# The F50 Face of AnsR and the Nanobody Loops Set Against It

The surface studied here centres on an exposed phenylalanine, with a second phenylalanine and a glutamate directly after it in the chain. It belongs to the putative HTH-type transcriptional regulator AnsR from Brochothrix, and the sequence shown may be one domain of that protein. Every structure and every outcome below is computed; nothing has been measured.

Target sequence: MEILKSLRQTTKLRQVDIANALGIARTTYAMYETGQRTPDKDMLMKLASFFEVSVDYLIGYESTPIEMSHLAENDLLDWYRLLPEADPADLQKLKKIWDIIKED

The binder is a nanobody, numbered sequentially along the chain shown.

Starting binder sequence: QVQLQESGGGLVQAGGSLRLSCAASGTISSISNSGWYRQAPGKERELVAGIFNGIGTGYADSVKGRFTISRDNAKNTVYLQMNSLKPEDTAVYYCAVGATSSGHPGGLFWYWGQGTQVTVSS

Here is the predicted structure of the unmutated complex.
Amino acid sequence: MEILKSLRQTTKLRQVDIANALGIARTTYAMYETGQRTPDKDMLMKLASFFEVSVDYLIGYESTPIEMSHLAENDLLDWYRLLPEADPADLQKLKKIWDIIKED
Amino acid sequence: QVQLQESGGGLVQAGGSLRLSCAASGTISSISNSGWYRQAPGKERELVAGIFNGIGTGYADSVKGRFTISRDNAKNTVYLQMNSLKPEDTAVYYCAVGATSSGHPGGLFWYWGQGTQVTVSS
């Protein structure tokens, strides 16, 4: 799965670092990256959790969810994707402002 | 943007203990993956201990039973308790944290601390 190599390179982790985290041999993990071995269902779930992506993304079944297409069409998707990384205190302030705006 | 502040390093005699702390601040409010790495002079950086999302806690064989990683989510702080220290534990210790929970394409961003020196004298 070439997507695993791309995800790992983003983290700047070595193959051995990920293999140690998963409790497997480095060579087994390397075979996942090259496609010589296919991760089973449990291993796919661990990889998705580790890299914080969906299993759908790992297996190449990825599409923009219909509920988010409106955000993309209005150039808001990048803004929306920043929110999970924001300070909870700032998110609470934003929610208060939002609640005010939505009141009639 | 995440900022990491490491503390707790220093000089200690063999058999002693140290507690490293890594406080995360900035635009991320929670950490999911976190770990401690070390680099001794003339050696490559190695994983010492980590808390890994969906997997659990892992340790390098050389530190098992002596080091304990923990995390305080309320303080966004990662700790490494180092007991029974040996001269071979002498290294610069780096904190690393993962910073995203949404699972979007592009995935996990890792932030690295500046490092804190740990020196274990015989």

The central phenylalanine is the target's F50, followed by F51 and E52. In the starting model, the binder's F52 and I55 in CDR2 pack against F50 and A21, and I55 also reaches L22 and K46. N33 in CDR1 hydrogen-bonds to the backbone of F50, and N53 in CDR2 does the same to the backbone of S49. CDR3 lays L108 and W110 over the target's T11, L108 also touching F51 and W110 touching L13. In the framework, E44 forms a salt bridge with R14. Each variant below is compared with the running best, which at the outset is this starting design.

## CDR2 over A21 and S49

The first variant combines F52→N and N53→T, and it is disfavored by the calculation. Before the change, F52 packs on A21 and F50 of the target, while the side chain of N53 bonds to the backbone of S49. With both substitutions in place, the model no longer settles on a trustworthy placement, so there are no new contacts to compare. A plausible reason is that N52 is polar and offers less apolar surface to A21 and F50, but the pair cannot show how much N53→T contributes. The starting design remains the running best.

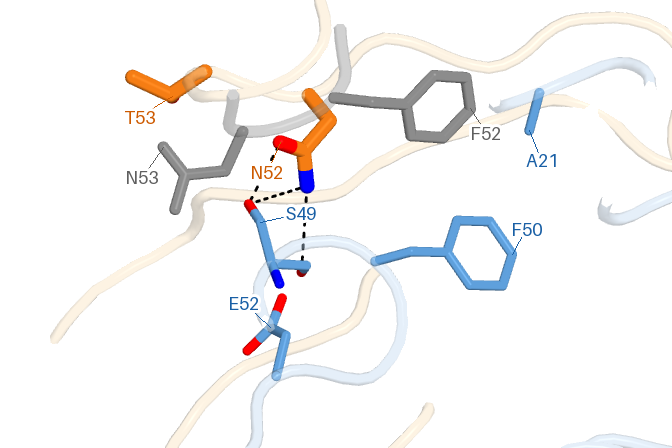
F52→N and N53→T beside target residues A21, S49, F50 and E52, with the old side chains in gray, the new ones in orange and the target's residues in blue. Throughout, dashed lines are the polar contacts of just the one model drawn; the text follows the consensus of the predictions, so the two can differ.

## CDR3 beside E52

The next variant carries T100→R and H104→Q, both in CDR3, and is predicted to improve binding. T100 only grazes the target's E52 and E85. R100 forms salt bridges with both glutamates, and its side chain also bonds to the backbone of E52. The binder shifts slightly in its placement, and S32 in CDR1 now packs on E52. Opposite charges probably account for much of the gain. Position 104 has no steady contact before or after, though the pair does not strictly separate the two substitutions. Both are carried forward in the new running best.

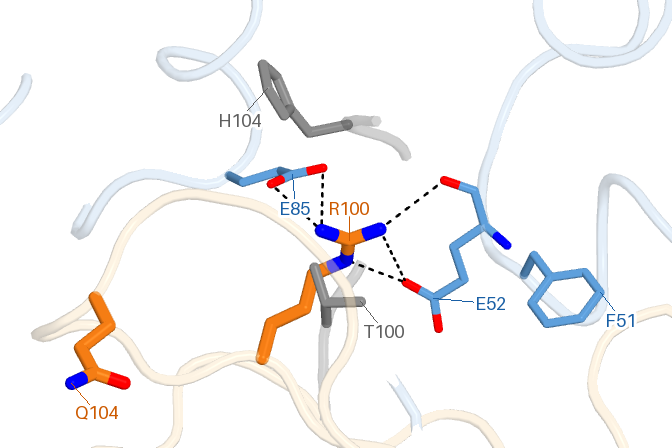
T100→R and H104→Q near target residues F51, E52 and E85, with the earlier binder laid onto the new pose.

## The edge of CDR2 near N20

G58→R changes a single residue at the far end of CDR2, and the predicted effect is positive. G58 has no steady contact with the target. R58 packs on A21, and its side chain bonds to the backbone of N20. Something is given up elsewhere: R100 loses its salt bridge with E85, S32 no longer packs on E52, and P105 leaves L82. The likely reason for the net gain is that a long, polar side chain finds a partner where glycine has nothing to offer. R58 joins the running best.

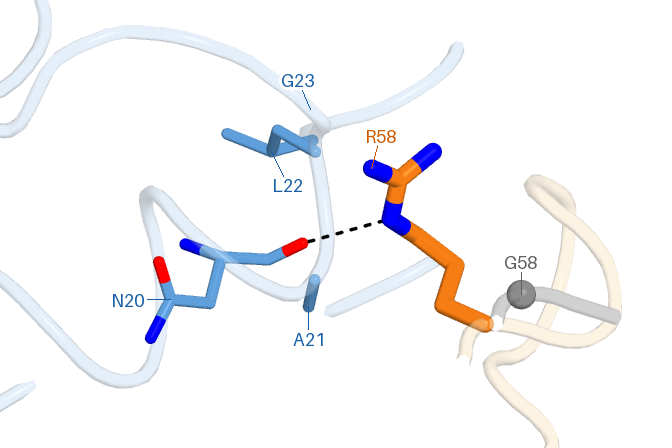
G58→R beside target residues N20, A21, L22 and G23.

## The CDR3 tip over T11 and L13

L108→K and W110→N are tried together, and the modelled interaction gets weaker. In the running best, L108 packs on F51 and E52, while W110 covers T11, L13 and F50. K108 instead packs on T11 and hydrogen-bonds to T10, and N110 keeps no steady contact. The binder shifts and picks up other contacts: R45 bonds to the backbone of K12, the backbone of G107 bonds to E52, and F109 packs on L13. These do not appear to compensate, perhaps because two apolar side chains have been exchanged for polar ones. The pair leaves open which exchange costs more, and neither is kept.

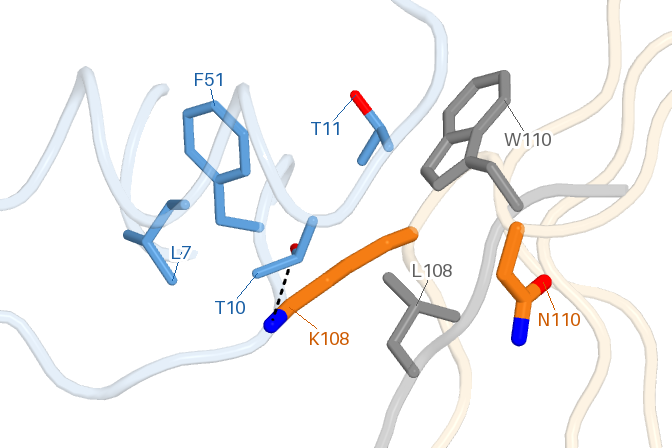
L108→K and W110→N near target residues L7, T10, T11 and F51, with the earlier binder laid onto the new pose.

At the same position, W110→F is now made alone, and this variant is predicted to bind more tightly. F110 packs on T11, L13 and F50, just as W110 does. The differences lie around it: L108 now packs on T11, P105 packs on Y57, and the backbones of N53 and F50 pair through a hydrogen bond. One reading is that the smaller aromatic ring keeps the apolar contact while leaving its neighbours more room. F110 enters the running best.

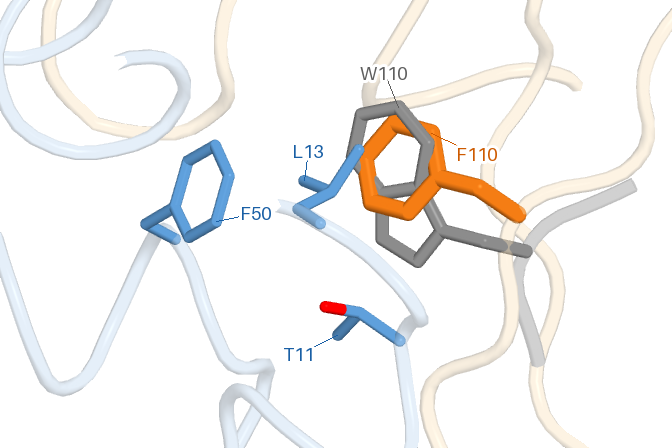
W110→F beside target residues T11, L13 and F50.

G107→V, also a single substitution, is strongly disfavored by the calculation. Residue 107 grazes the target's T10 both before and after, so the direct contact explains little. The losses are in the surroundings: N53 no longer pairs with the backbone of F50, P105 leaves Y57, and F109 leaves K12. Valine's added bulk may not suit the shape this part of CDR3 adopts. G107 stays.

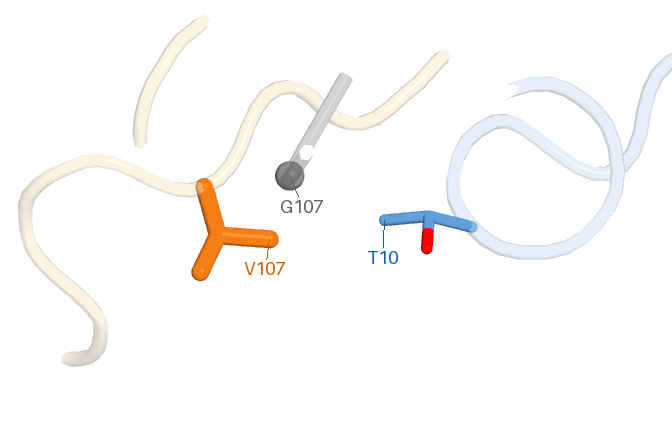
G107→V near target residue T10, with the earlier binder laid onto the new pose.

## G54 above S49

The following variant joins G54→L in CDR2 with R100→Y in CDR3, and it is predicted to impair binding severely. G54 lies close to K46 and S49 with only marginal contact, while R100 packs on E52 and bonds to its backbone. The model of the double variant has no reliable placement for either new side chain. Tyrosine lacks the positive charge that arginine sets near E52, which may be part of the cost, but the effect of L54 cannot be separated from it. The running best is unchanged.

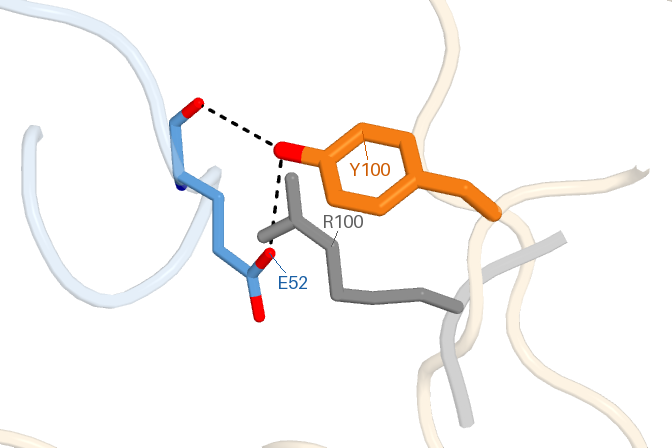
R100→Y beside target residue E52.

G54→A tests position 54 by itself, and the predicted effect is strongly negative. A54 does gain a hydrogen bond from its backbone to S49. In the shifted pose, however, the side chain of N53 turns from S49 to E52, losing its bond to the S49 backbone and its packing there, and its backbone pairing with F50 goes too. The inference is one of size: even a methyl group seems to be too much here. Glycine is retained.

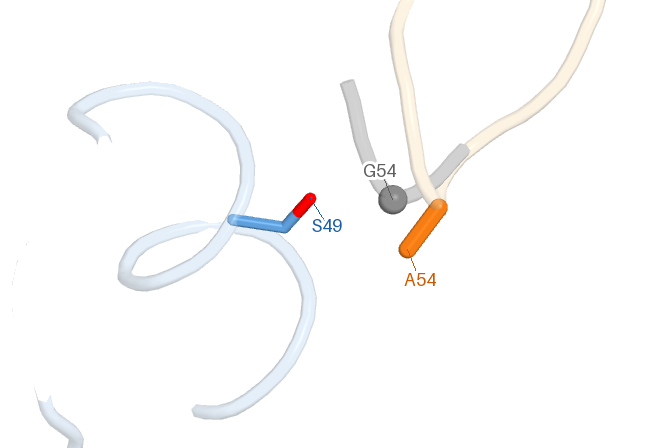
G54→A beside target residue S49, with the earlier binder laid onto the new pose.

F52→Y and G54→I come next as a pair, and the modelled interaction becomes much weaker. Y52 still packs on A21 and F50, as F52 does, and I54 packs on S49. Yet N53 loses its side-chain contacts with S49, keeping only a backbone bond, and N33 no longer packs on F50, although it now bonds to the S49 backbone. Because Y52 preserves the old contacts, the bulk of I54 is the likelier problem, but the pair does not prove it. Neither substitution is carried forward.

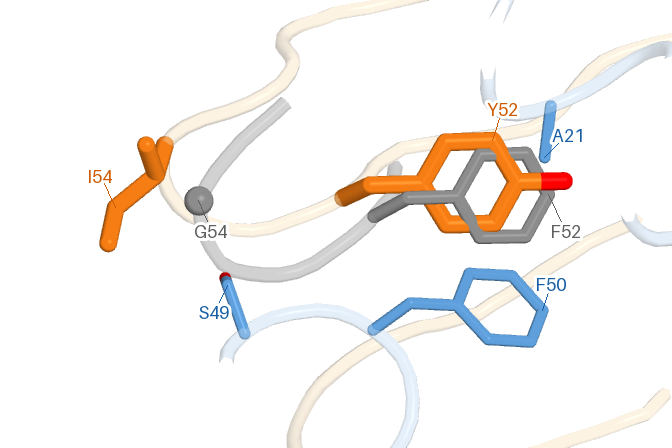
F52→Y and G54→I near target residues A21, S49 and F50, with the earlier binder laid onto the new pose.

G54→L returns in another pair, this time with G106→A in CDR3, and is heavily disfavored by the calculation. L54 packs on S49, while A106 loses the faint contact that G106 has with L7, T10 and V53. N33 gains hydrogen bonds to E52 and to the backbone of S49, but it no longer packs on F50, and R45 loses its salt bridge with D17. Added size at either glycine could be responsible. The running best stands.

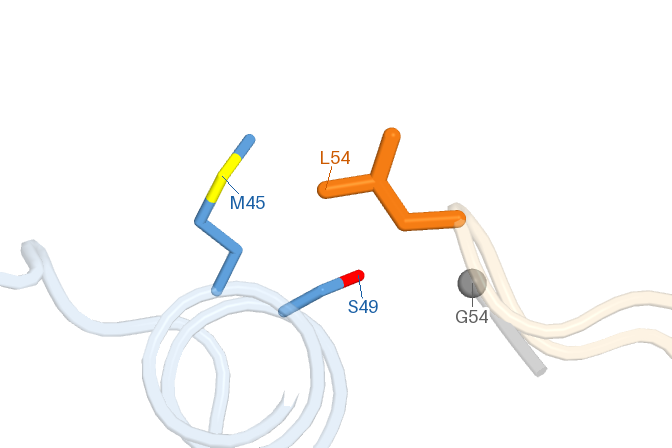
G54→L beside target residues M45 and S49.

## The glycines and F109 of CDR3

G106→D, made alone, is predicted to bind more weakly. D106 has no steady contact with the target. The binder shifts, F109 moves from K12 to T10, P105 leaves Y57, and the backbone pairing of N53 with F50 disappears. The aspartate adds size and charge without gaining a partner, which is a reasonable explanation for the loss. G106 remains.

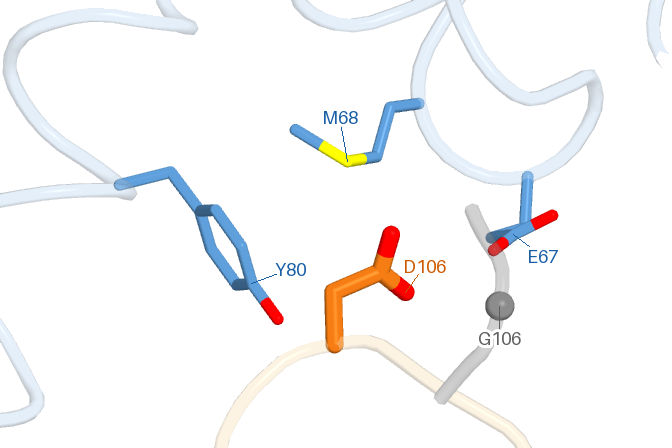
G106→D near target residues E67, M68 and Y80, with the earlier binder laid onto the new pose.

G98→S and F109→V are introduced together, and the calculation favors the result. S98 grazes E52, where G98 has no steady contact. V109 gives up the packing of F109 on K12 and only brushes T10 and T11. L108 additionally packs on E52, while the backbone pairing between N53 and F50 is lost. These modest exchanges do not clearly explain the improvement, nor can it be assigned to one substitution. Both become part of the running best.

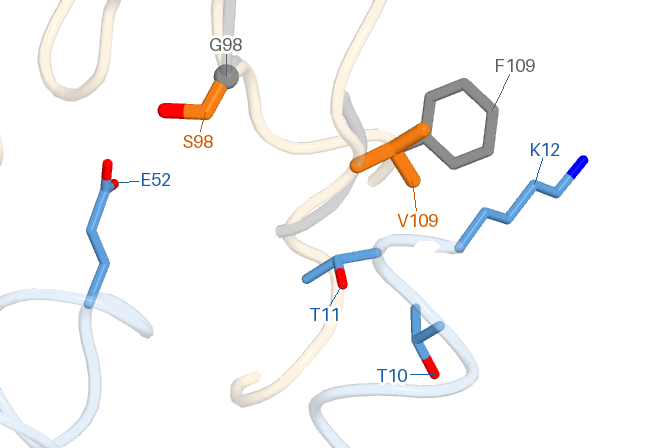
G98→S and F109→V beside target residues T10, T11, K12 and E52.

## The apolar contacts around F50

F52→R is paired with F110→D, and binding is predicted to be far weaker. In the running best, F52 packs on A21 and F50, while F110 packs on T11, L13 and F50 and pairs with the backbone of T11. The model gives no dependable placement for R52 or D110. Putting charge in place of two apolar rings probably suits this surface poorly, though the shares of the two are unknown. Both phenylalanines stay.

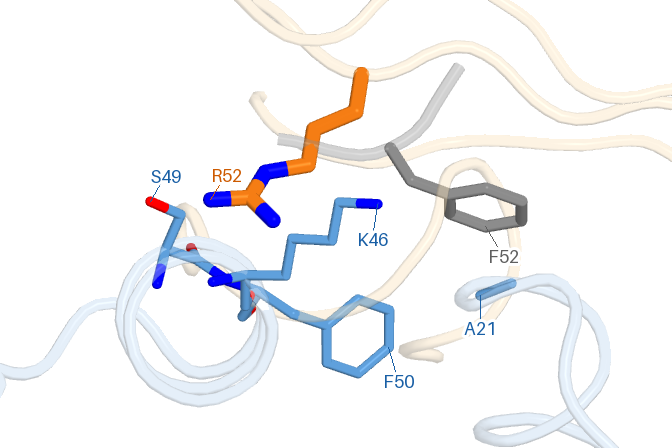
F52→R near target residues A21, K46, S49 and F50, with the variant laid onto the earlier design's pose.

F52→N is then examined alone, and it too is strongly disfavored by the calculation. N52 still packs on F50 but loses A21. N53 drops its side-chain bond to the backbone of S49, and L108 its backbone pairing with T11. R100 gains a salt bridge with E52, and R58 packs on G23, yet the prediction remains much poorer. The smaller, polar side chain probably cannot replace the ring's apolar contact. F52 is kept.

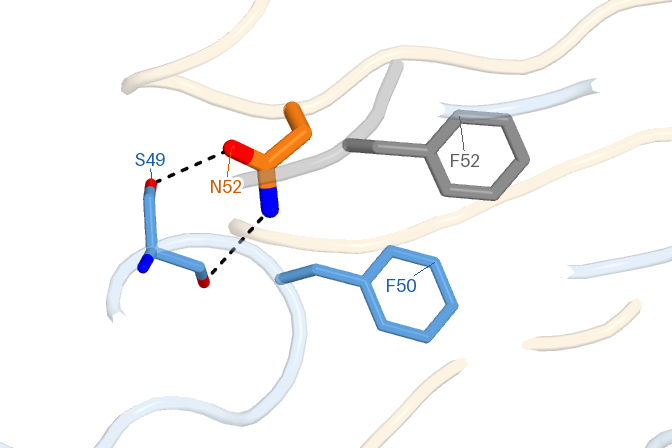
F52→N beside target residues S49 and F50, with the earlier binder laid onto the new pose.

I55→G and F110→I form the next variant, whose predicted effect is strongly negative. I55 packs on A21, L22, K46 and F50; G55 merely brushes A21 and L22. I110 still packs on T11 and L13 but loses F50 and the backbone pairing with T11. L108 also releases T11, and N53 its bond to S49. Loss of apolar surface at position 55 is a likely contributor, but the change at 110 may matter as well. The running best does not change.

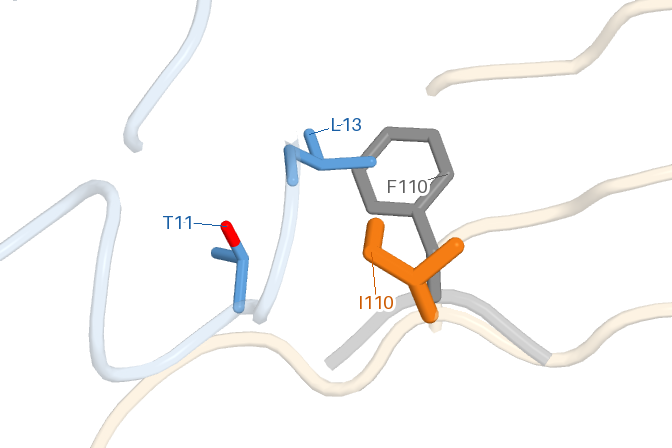
F110→I beside target residues T11 and L13, with the earlier binder laid onto the new pose.

N33→I in CDR1 is combined with G106→M in CDR3, and the variant is predicted to bind much more weakly. N33 packs on F50 and bonds to its backbone, a bond that isoleucine's side chain cannot make. Neither I33 nor M106 is placed reliably in the model, so the contacts cannot divide the loss between them. Neither is adopted.

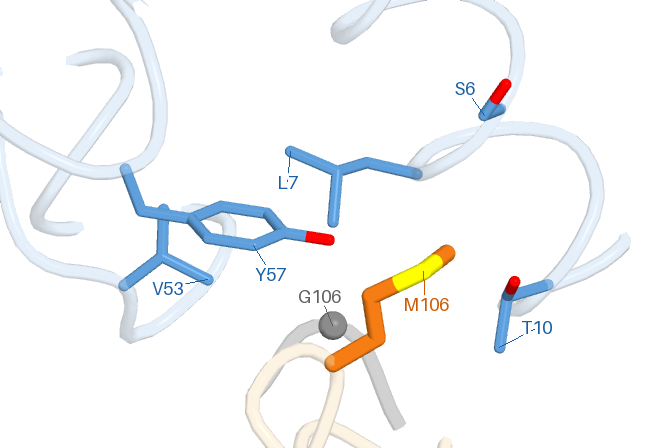
G106→M near target residues S6, L7, T10, V53 and Y57.

## The assembled interface

The overall best is therefore the starting design with G58→R, G98→S, T100→R, H104→Q, F109→V and W110→F. It is favored by a wide margin over the start, and its modelled interface is confident.

Final binder sequence: QVQLQESGGGLVQAGGSLRLSCAASGTISSISNSGWYRQAPGKERELVAGIFNGIGTRYADSVKGRFTISRDNAKNTVYLQMNSLKPEDTAVYYCAVSARSSGQPGGLVFYWGQGTQVTVSS

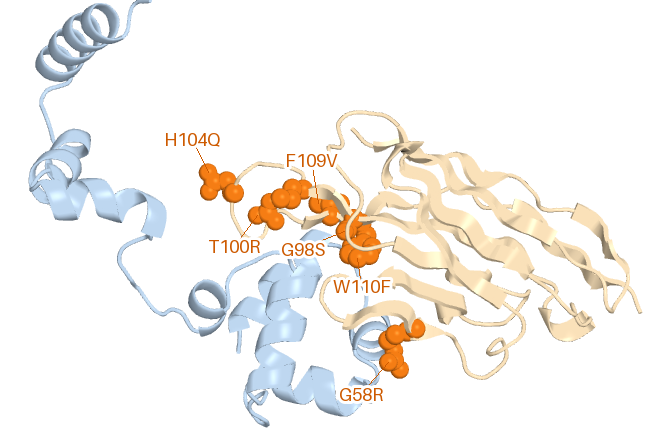
The whole final complex, with the target in pale blue, the binder in pale orange and the side chains that differ from the start as orange spheres.

## What this target wants from a binder

The predictions favor an apolar core around the target's F50. Position 52 needs an aromatic ring: phenylalanine is best among those tried, asparagine fails alone, and tyrosine is untested without a second change. Phenylalanine is also preferred at 110, where it improves on tryptophan; asparagine, aspartate and isoleucine appear only in disfavored pairs. I55 and L108 supply further apolar contact, though their replacements are never isolated.

Around this core, polar side chains work best where they have a partner. R58 is supported on its own, bonding to the backbone of N20. R100 suits the acidic E52, with the caveat that it arrives alongside H104→Q. N33 and N53 are worth keeping for their bonds to the backbones of F50 and S49, but the evidence from their replacements is confounded.

Bulk is best avoided at the binder's glycines 54, 106 and 107. Alanine at 54, aspartate at 106 and valine at 107 each fail alone, and larger residues at 54 fare no better in pairs. Glycine is not preferred everywhere, however: R58 improves the prediction, and S98 is accepted together with V109, for reasons the contacts leave open.